Client: Which surface does this antibody Fv cover on its target, a DUF1257 domain-containing protein from Cyanobacteriota?

The target sequence is MSHFSTLRTKISNAEILKTSLSDLGLTVKTNADVRGYNGQRLRADIVAQLEGEYDLGWSENSDGTYDLIADLWGVAKKHNQTELINSINQKYAVNKTLAEAKQRGLENANVKLVVQ

The starting design is VH: QVQLVQSGAEVKKPGSSVKVSCKASGGIISDLIISWVRQAPGQGLEWMGWILSRHGIINYAQKFQGRVIITADESSNTAYMELNSLKSEDTAVYYCAKNIEPGLHLGGVDGGNAMDIWGQGTMVTVSS VL: DIVLTQTPLSLPVSLGDQASISCRSSQSLLQFGDINFLHWYLQKPGQSPKLLIYKASDRASGVPDRFSGSGSGTDFTLKISRVEAEDLGVYFCSQSVHPAQITFGAGTKLELK

Computed backbone of the complex, before any changes:
């Protein structure tokens, strides 16, 4: 029995997600349990440990995107869950954009070397 | 598009159990949120629980906690609802339905667990 | 549990009439700042329920624009601008705020006078 929610995300890069969680100062675990209501636990691919007795988790779907898994009512006891989740999604989007820009810069440099 | 096809009508005696199946096509059952909803004759709709089996999430309505078991089998692409210790009050049409998954994006949450695809229903009659 | 109260329970109409159905919640259905987790379904005789409106005001795929939903928090309304024969049946509101507590209103029967 669970009180776990699932929220579909556009996150598809686990390494960028882990980096984004670390950038926000959260403790990150992989292949670990998400803590839920009344000591319930659910295994997730990536876990952000929160202060208190509840965590946020992410697990991959068959299409390579990740669902957010958490007891959001429990998280809300010590955290503004909406602000926390939005901060994570914003940091991920920024880090993904920076990674894509860096890749385009490398591709442009490779093209320049070939034409030379 | 996802489609849900349910098992046929059943007649059961009080004290027995029933297991209704819900086969998905056009989607992978383990990626879907599948709800079970029942409707007694001439009555309204009553949500029983849902499953998202890829992530091991099963939520039951408090009323049915301890009597209902919701499962999914990925190899047959089928979800199941088993209701135990049947009583005459359990006579109803039982529906499976796919929820729209709640989602997150930069502008906020999208979705909301509305049930957008429904099976055809399974009549379960409990009588002695 | 969150209780949804629909009014009226029976709504006699003539074809071409405007119809209005109310759903009142015992608790706010507003989450994540601006999302109302209130949905509307139509069940025609002998059929499964069909989703009409989700998140208070969003029409489901294939639903005609004569159906509209409005409201926020605790008070919600479904309107049908011009009732057609295919619109007859029972309308249910439903809420999905908490993942372990989805509930339905008692229904409003839309029927010919």
């Amino acid at each position: 029995m669970s009180h776990f929610s699932t929220l579909r995300t556009k996150i598809s890069n686990a390494e960028i997600l882990k980096t984004s969680l670390s950038d926000l100062g959260l403790t990150v675990k992989t292949n670990a349990d998400v803590r839920g209501y009344n000591g319930q636990r659910l295994r997730a691919d990536i876990v952000a440990q929160l202060e208190g007795e509840y965590d946020l988790g992410w697990s991959e779907n068959s299409d390579g995107t990740y669902d957010l898994i958490a007891d959001l009512w429990g998280v809300a006891k010590k955290h503004n869950q909406t602000e926390l989740i939005n901060s994570i999604n914003q940091k991920y989007a920024v880090n993904k954009t920076l990674a894509e820009a860096k890749q385009r810069g490398l591709e442009n440099a490779n093209v320049k070397l070939v034409v030379q | 598009q996802v489609q849900l096809v349910q098992s046929g009508a059943e007649v059961k005696k009080p004290g027995s159990s029933v297991k209704v199946s819900c086969k998905a096509s056009g989607g992978i059952i383990s990626d879907l949120i599948i709800s079970w909803v029942r409707q007694a004759p001439g009555q309204g709709l009553e949500w029983m629980g849902w499953i998202l089996s890829r992530h091991g999430i099963i939520n039951y309505a408090q009323k049915f906690q301890g009597r209902v078991i919701i499962t999914a089998d990925e190899s047959s692409n089928t979800a199941y609802m088993e209701l135990n210790s049947l009583k005459s009050e359990d006579t109803a049409v039982y529906y499976c339905a796919k929820n729209i998954e709640p989602g997150l994006h930069l502008g906020g949450v999208d979705g909301g667990n509305a049930m957008d695809i429904w099976g055809q229903g399974t009549m379960v009659t409990v009588s002695s | 549990d969150i209780v949804l109260t629909q009014t009226p329970l029976s709504l006699p109409v003539s074809l071409g009439d405007q119809a209005s159905i109310s759903c009142r919640s015992s608790q706010s259905l507003l989450q994540f700042g601006d999302i109302n987790f209130l949905h509307w379904y139509l069940q025609k005789p002998g059929q499964s329920p069909k989703l009409l409106i989700y998140k208070a005001s969003d029409r489901a795929s294939g639903v005609p624009d004569r159906f509209s939903g409005s409201g926020s928090g605790t008070d919600f309304t479904l309107k049908i601008s011009r009732v057609e024969a295919e619109d007859l049946g029972v309308y249910f509101c439903s809420q999905s705020v908490h993942p372990a507590q989805i509930t339905f209103g008692a229904g409003t029967k839309l029927e010919l006078k």

Consultant: It covers the target's N-terminal stretch, neighbouring strands and adjoining helices. CDR-H3 runs beside L7 and R8, CDR-H2 reaches S59, N61 and D67, and CDR-L3 meets H3 and W73. Every structure and binding effect here is computed, with no experimental measurement behind it. Target residues have no prefix, while H: and L: mark the antibody's heavy and light chains, each numbered sequentially.

Client: What happens with H:H55T and H:P102F together? In CDR-H2, H:H55 lies against S59, D67 and I69 and hydrogen-bonds to N61 and D67. In CDR-H3, H:P102 touches L7 and shares a backbone hydrogen bond with R8.

Consultant: Predicted binding is greatly reduced. The mutant cannot be placed reliably on the target, so its contacts are unknown. Threonine may be too short to replace the histidine's bonds, or phenylalanine may crowd the strand, but the two effects cannot be separated.

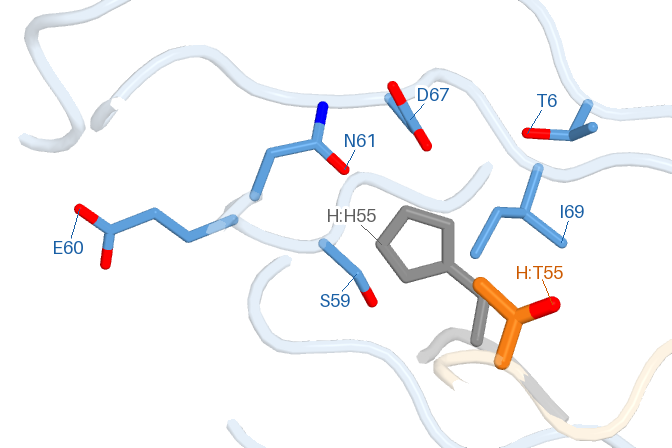
H:H55T near T6, S59, E60, N61, D67 and I69, with the old side chain gray, the new one orange and target residues blue. These views use one predicted model apiece and draw its polar contacts as dashes; a bond that most other predictions lack is treated as absent in the text.

Client: How about L:A100H in CDR-L3, where the alanine only grazes S2?

Consultant: This mutant comes out ahead in the prediction and becomes the incumbent. The new histidine rests against H3, while L:H98 gives up its own contact with that residue. The larger ring probably covers the target's N-terminal segment better than a methyl group can.

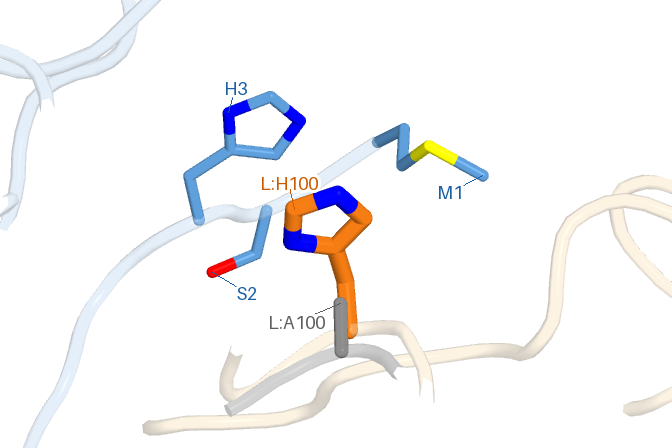
L:A100H with target residues M1, S2 and H3.

Client: Take H:L104A with H:G108A, both in CDR-H3. The leucine contacts L7 and I85 and bonds to R8 backbone to backbone, and the glycine has no consistent contact.

Consultant: Predicted affinity falls, so the incumbent stays. H:A104 keeps no stable hold on the target, H:A108 just brushes L7, and L:F32 picks up L72. Losing the leucine's hydrophobic packing is a plausible cause, although replacing a flexible glycine could also contribute.

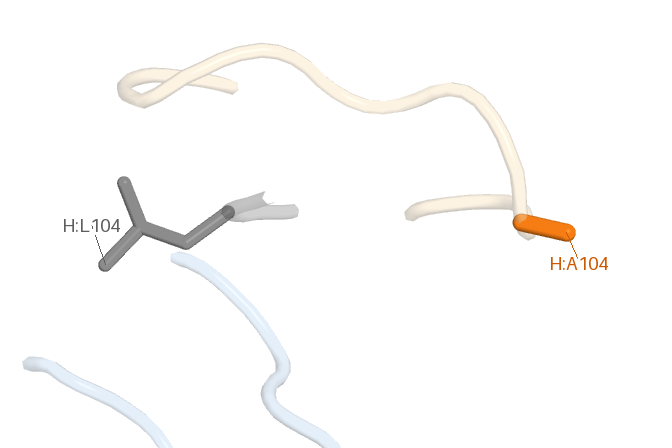
H:L104A, with the old binder laid onto the new pose and no target residue near enough to draw.

Client: And H:G103W? That CDR-H3 glycine makes only glancing contact with R8.

Consultant: It is predicted to strengthen binding, and it joins L:A100H in the incumbent. The tryptophan lies against R8 and T9. Its broad, flat ring suits the long arginine side chain and likely buries surface that glycine leaves open.

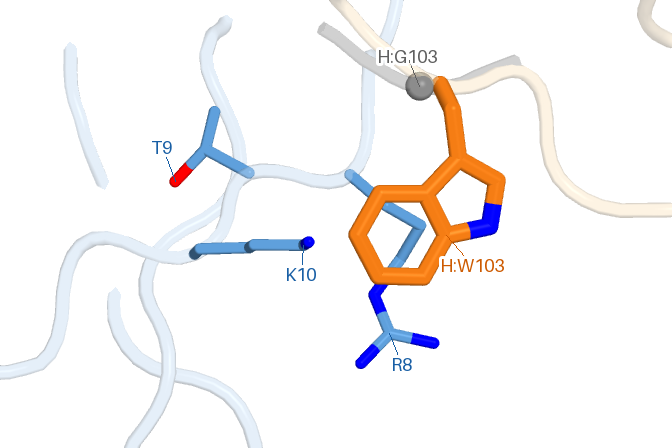
H:G103W with target residues R8, T9 and K10.

Client: What does H:L106F do? In the incumbent, this CDR-H3 leucine has no lasting contact with the target.

Consultant: Predicted binding is essentially unchanged, and the leucine stays. The phenylalanine skims Q90, and H:W103 gains contact with K10. The new ring seems to bury too little to matter.

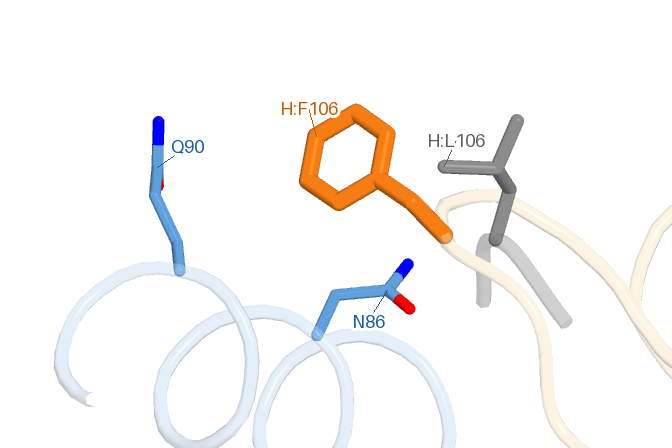
H:L106F with target residues N86 and Q90.

Client: In CDR-H1, H:I33 lightly touches T6. How does H:I33Y fare?

Consultant: It comes out behind in the prediction and is dropped. The tyrosine hydrogen-bonds to T6, including its backbone, but H:E101 no longer packs against R8. The bulkier ring may disturb the neighbouring CDR-H3 contacts, so added hydrogen bonds need not give a net gain.

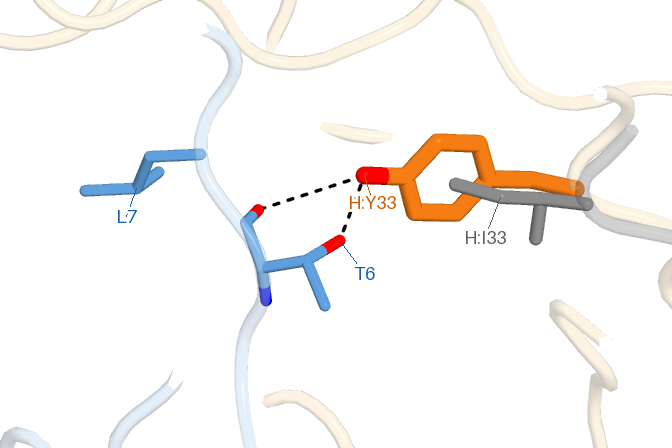
H:I33Y with target residues T6 and L7.

Client: Suppose H:W103S is paired with L:F32R. The tryptophan covers R8 and T9, and the CDR-L1 phenylalanine just reaches L72.

Consultant: The pair is predicted to be damaging, and neither mutation is kept. Serine retains R8 but loses T9, the arginine settles against T82, and H:P102 loses L7. This fits the earlier benefit of a large ring at H:103, though the arginine may share responsibility.

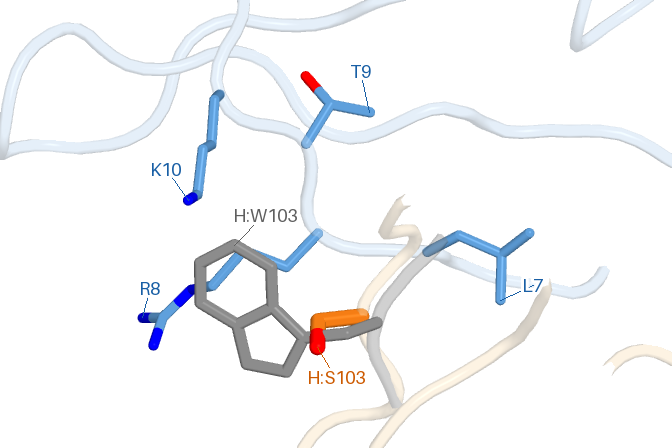
H:W103S with target residues L7, R8, T9 and K10.

Client: What about H:R54H in CDR-H2, where the arginine lies along N61 and S62?

Consultant: The mutation is predicted to weaken binding, so the arginine remains. Histidine forms a hydrogen bond to the backbone of E60 but loses the packing on N61 and S62. A long, flexible side chain probably follows this polar turn better than a compact ring.

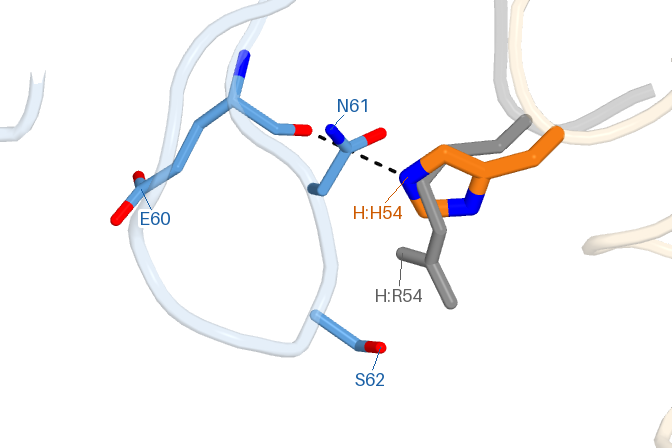
H:R54H with target residues E60, N61 and S62.

Client: Consider H:P102G with H:L104W. The proline touches L7, the leucine touches L7, T9 and I85, and both form backbone hydrogen bonds with R8.

Consultant: Predicted affinity rises, and both mutations enter the incumbent. Glycine gives up L7, but the backbone bonds to R8 survive. Tryptophan keeps the leucine's partners and also reaches W58, L68, I88 and N89, apparently filling a largely hydrophobic pocket between the strands and a helix. Glycine may help the loop accommodate it, but neither mutation appears alone, so the gain belongs to the pair.

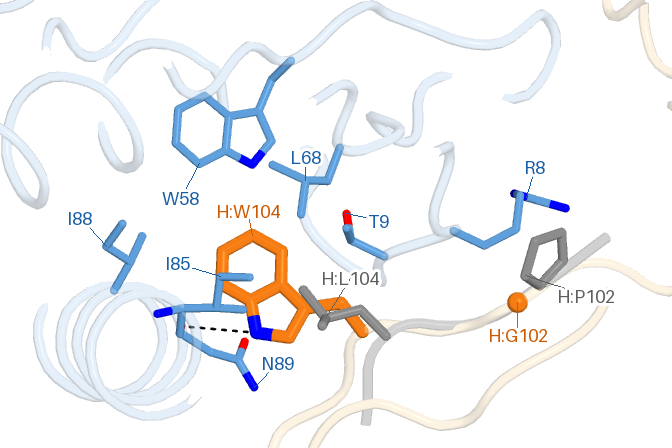
H:L104W and H:P102G with target residues R8, T9, W58, L68, I85, I88 and N89.

Client: H:G56 in CDR-H2 sits at the edge of contact with L42. What comes of H:G56Y?

Consultant: It is predicted to be tolerated, with no real gain, so the incumbent stands. Tyrosine touches L42 just as faintly, which suggests that its ring finds no pocket to fill.

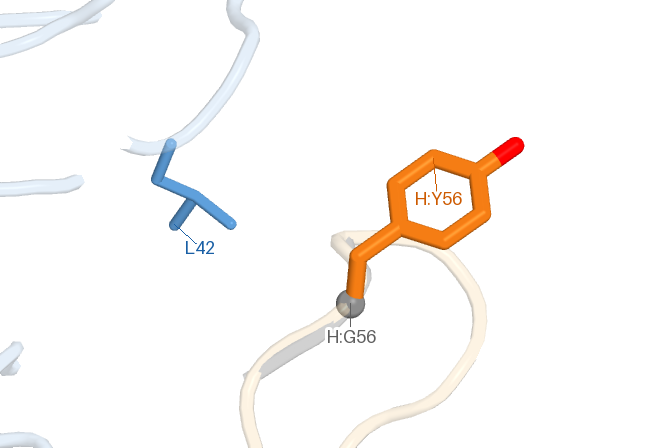
H:G56Y with target residue L42.

Client: In the present incumbent, H:L106 rests on N89 and Q90. How does H:L106H compare?

Consultant: Predicted affinity holds about level, and the leucine is retained. Histidine makes no persistent contact, while H:W104 adds N86. Together with the phenylalanine result, this suggests that the side chain at H:106 contributes little, even when it touches the helix.

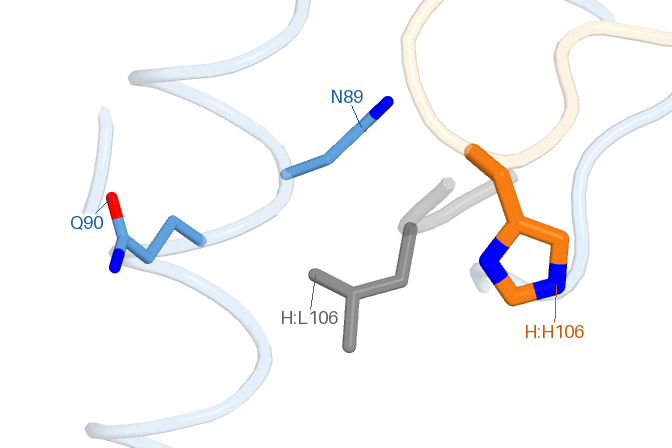
H:L106H with target residues N89 and Q90.

Client: And L:P99G? This CDR-L3 proline sits against H3, F4 and S5.

Consultant: Predicted binding is reduced, so the proline stays. Glycine has no dependable contact with the target. Elsewhere, H:I57 trades T6 for F4 and H:V109 gains I85. The proline likely supplies both a packing surface and a stiff loop, and glycine offers neither.

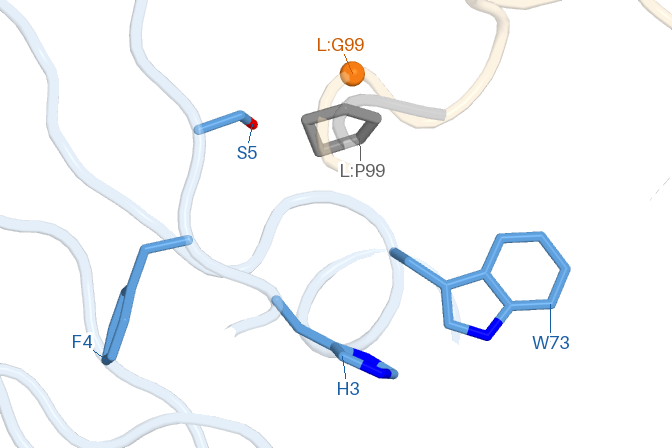
L:P99G with target residues H3, F4, S5 and W73.

Client: What follows from H:D110T? The CDR-H3 aspartate makes no regular contact with the target.

Consultant: The prediction puts it about even with the incumbent, which is kept. Threonine also stays clear of the target, so the negative charge appears dispensable.

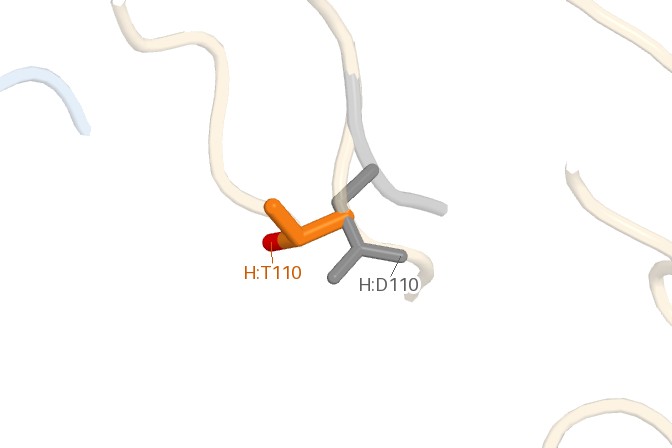
H:D110T, with no target residue close enough to draw.

Client: What if that same non-contacting aspartate becomes serine, in H:D110S?

Consultant: Predicted binding is again about the same, and the aspartate remains. Serine does not engage the target either. A hydrogen bond appears between L:H98 and W73, but brings no evident benefit.

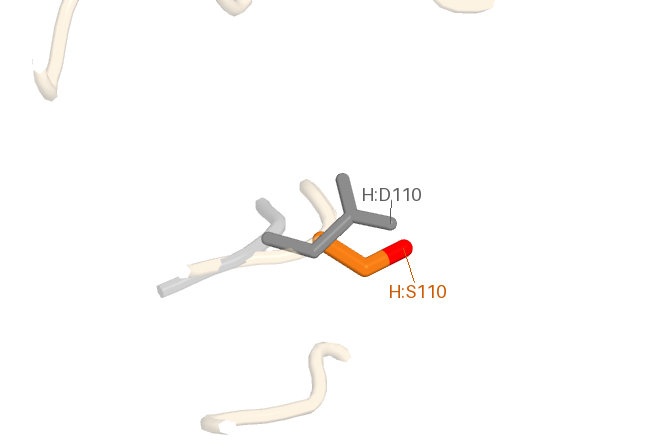
H:D110S, with no target residue within drawing range.

Client: Which design is best overall?

Consultant: The incumbent carrying L:A100H, H:P102G, H:G103W and H:L104W. It comes out far ahead of the starting design in the prediction, and its interface is modelled with confidence.

Its sequence is VH: QVQLVQSGAEVKKPGSSVKVSCKASGGIISDLIISWVRQAPGQGLEWMGWILSRHGIINYAQKFQGRVIITADESSNTAYMELNSLKSEDTAVYYCAKNIEGWWHLGGVDGGNAMDIWGQGTMVTVSS VL: DIVLTQTPLSLPVSLGDQASISCRSSQSLLQFGDINFLHWYLQKPGQSPKLLIYKASDRASGVPDRFSGSGSGTDFTLKISRVEAEDLGVYFCSQSVHPHQITFGAGTKLELK

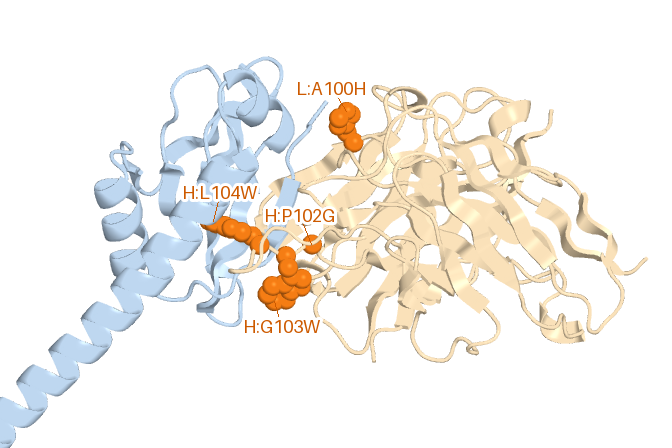
The whole final complex, with the target pale blue, the binder pale orange and side chains that differ from the start as orange spheres.

Client: So what does this target want from a binder?

Consultant: The predictions favor a CDR-H3 that pairs its backbone with R8 through H:102 and H:104, with H:E101 forming a salt bridge to the same arginine. They favor a broad aromatic at H:103 over R8 and T9. They also favor tryptophan at H:104, in combination with glycine at H:102, reaching into the pocket lined by L7, W58, L68, I85 and I88.

Around that core, the preferred design has a rigid proline at L:99 and a histidine at L:100 against the N-terminal segment. It keeps a long arginine at H:54 along N61 and S62, and the histidine at H:55 that bonds to N61 and D67. H:56, H:106 and H:110 accept the substitutions tried without a predicted gain.

The predictions argue against tyrosine at H:33, histidine at H:54, glycine at L:99 and, most strongly, H:H55T combined with H:P102F. Shrinking H:103 or H:104 also looks unfavorable, though that evidence comes from paired mutations.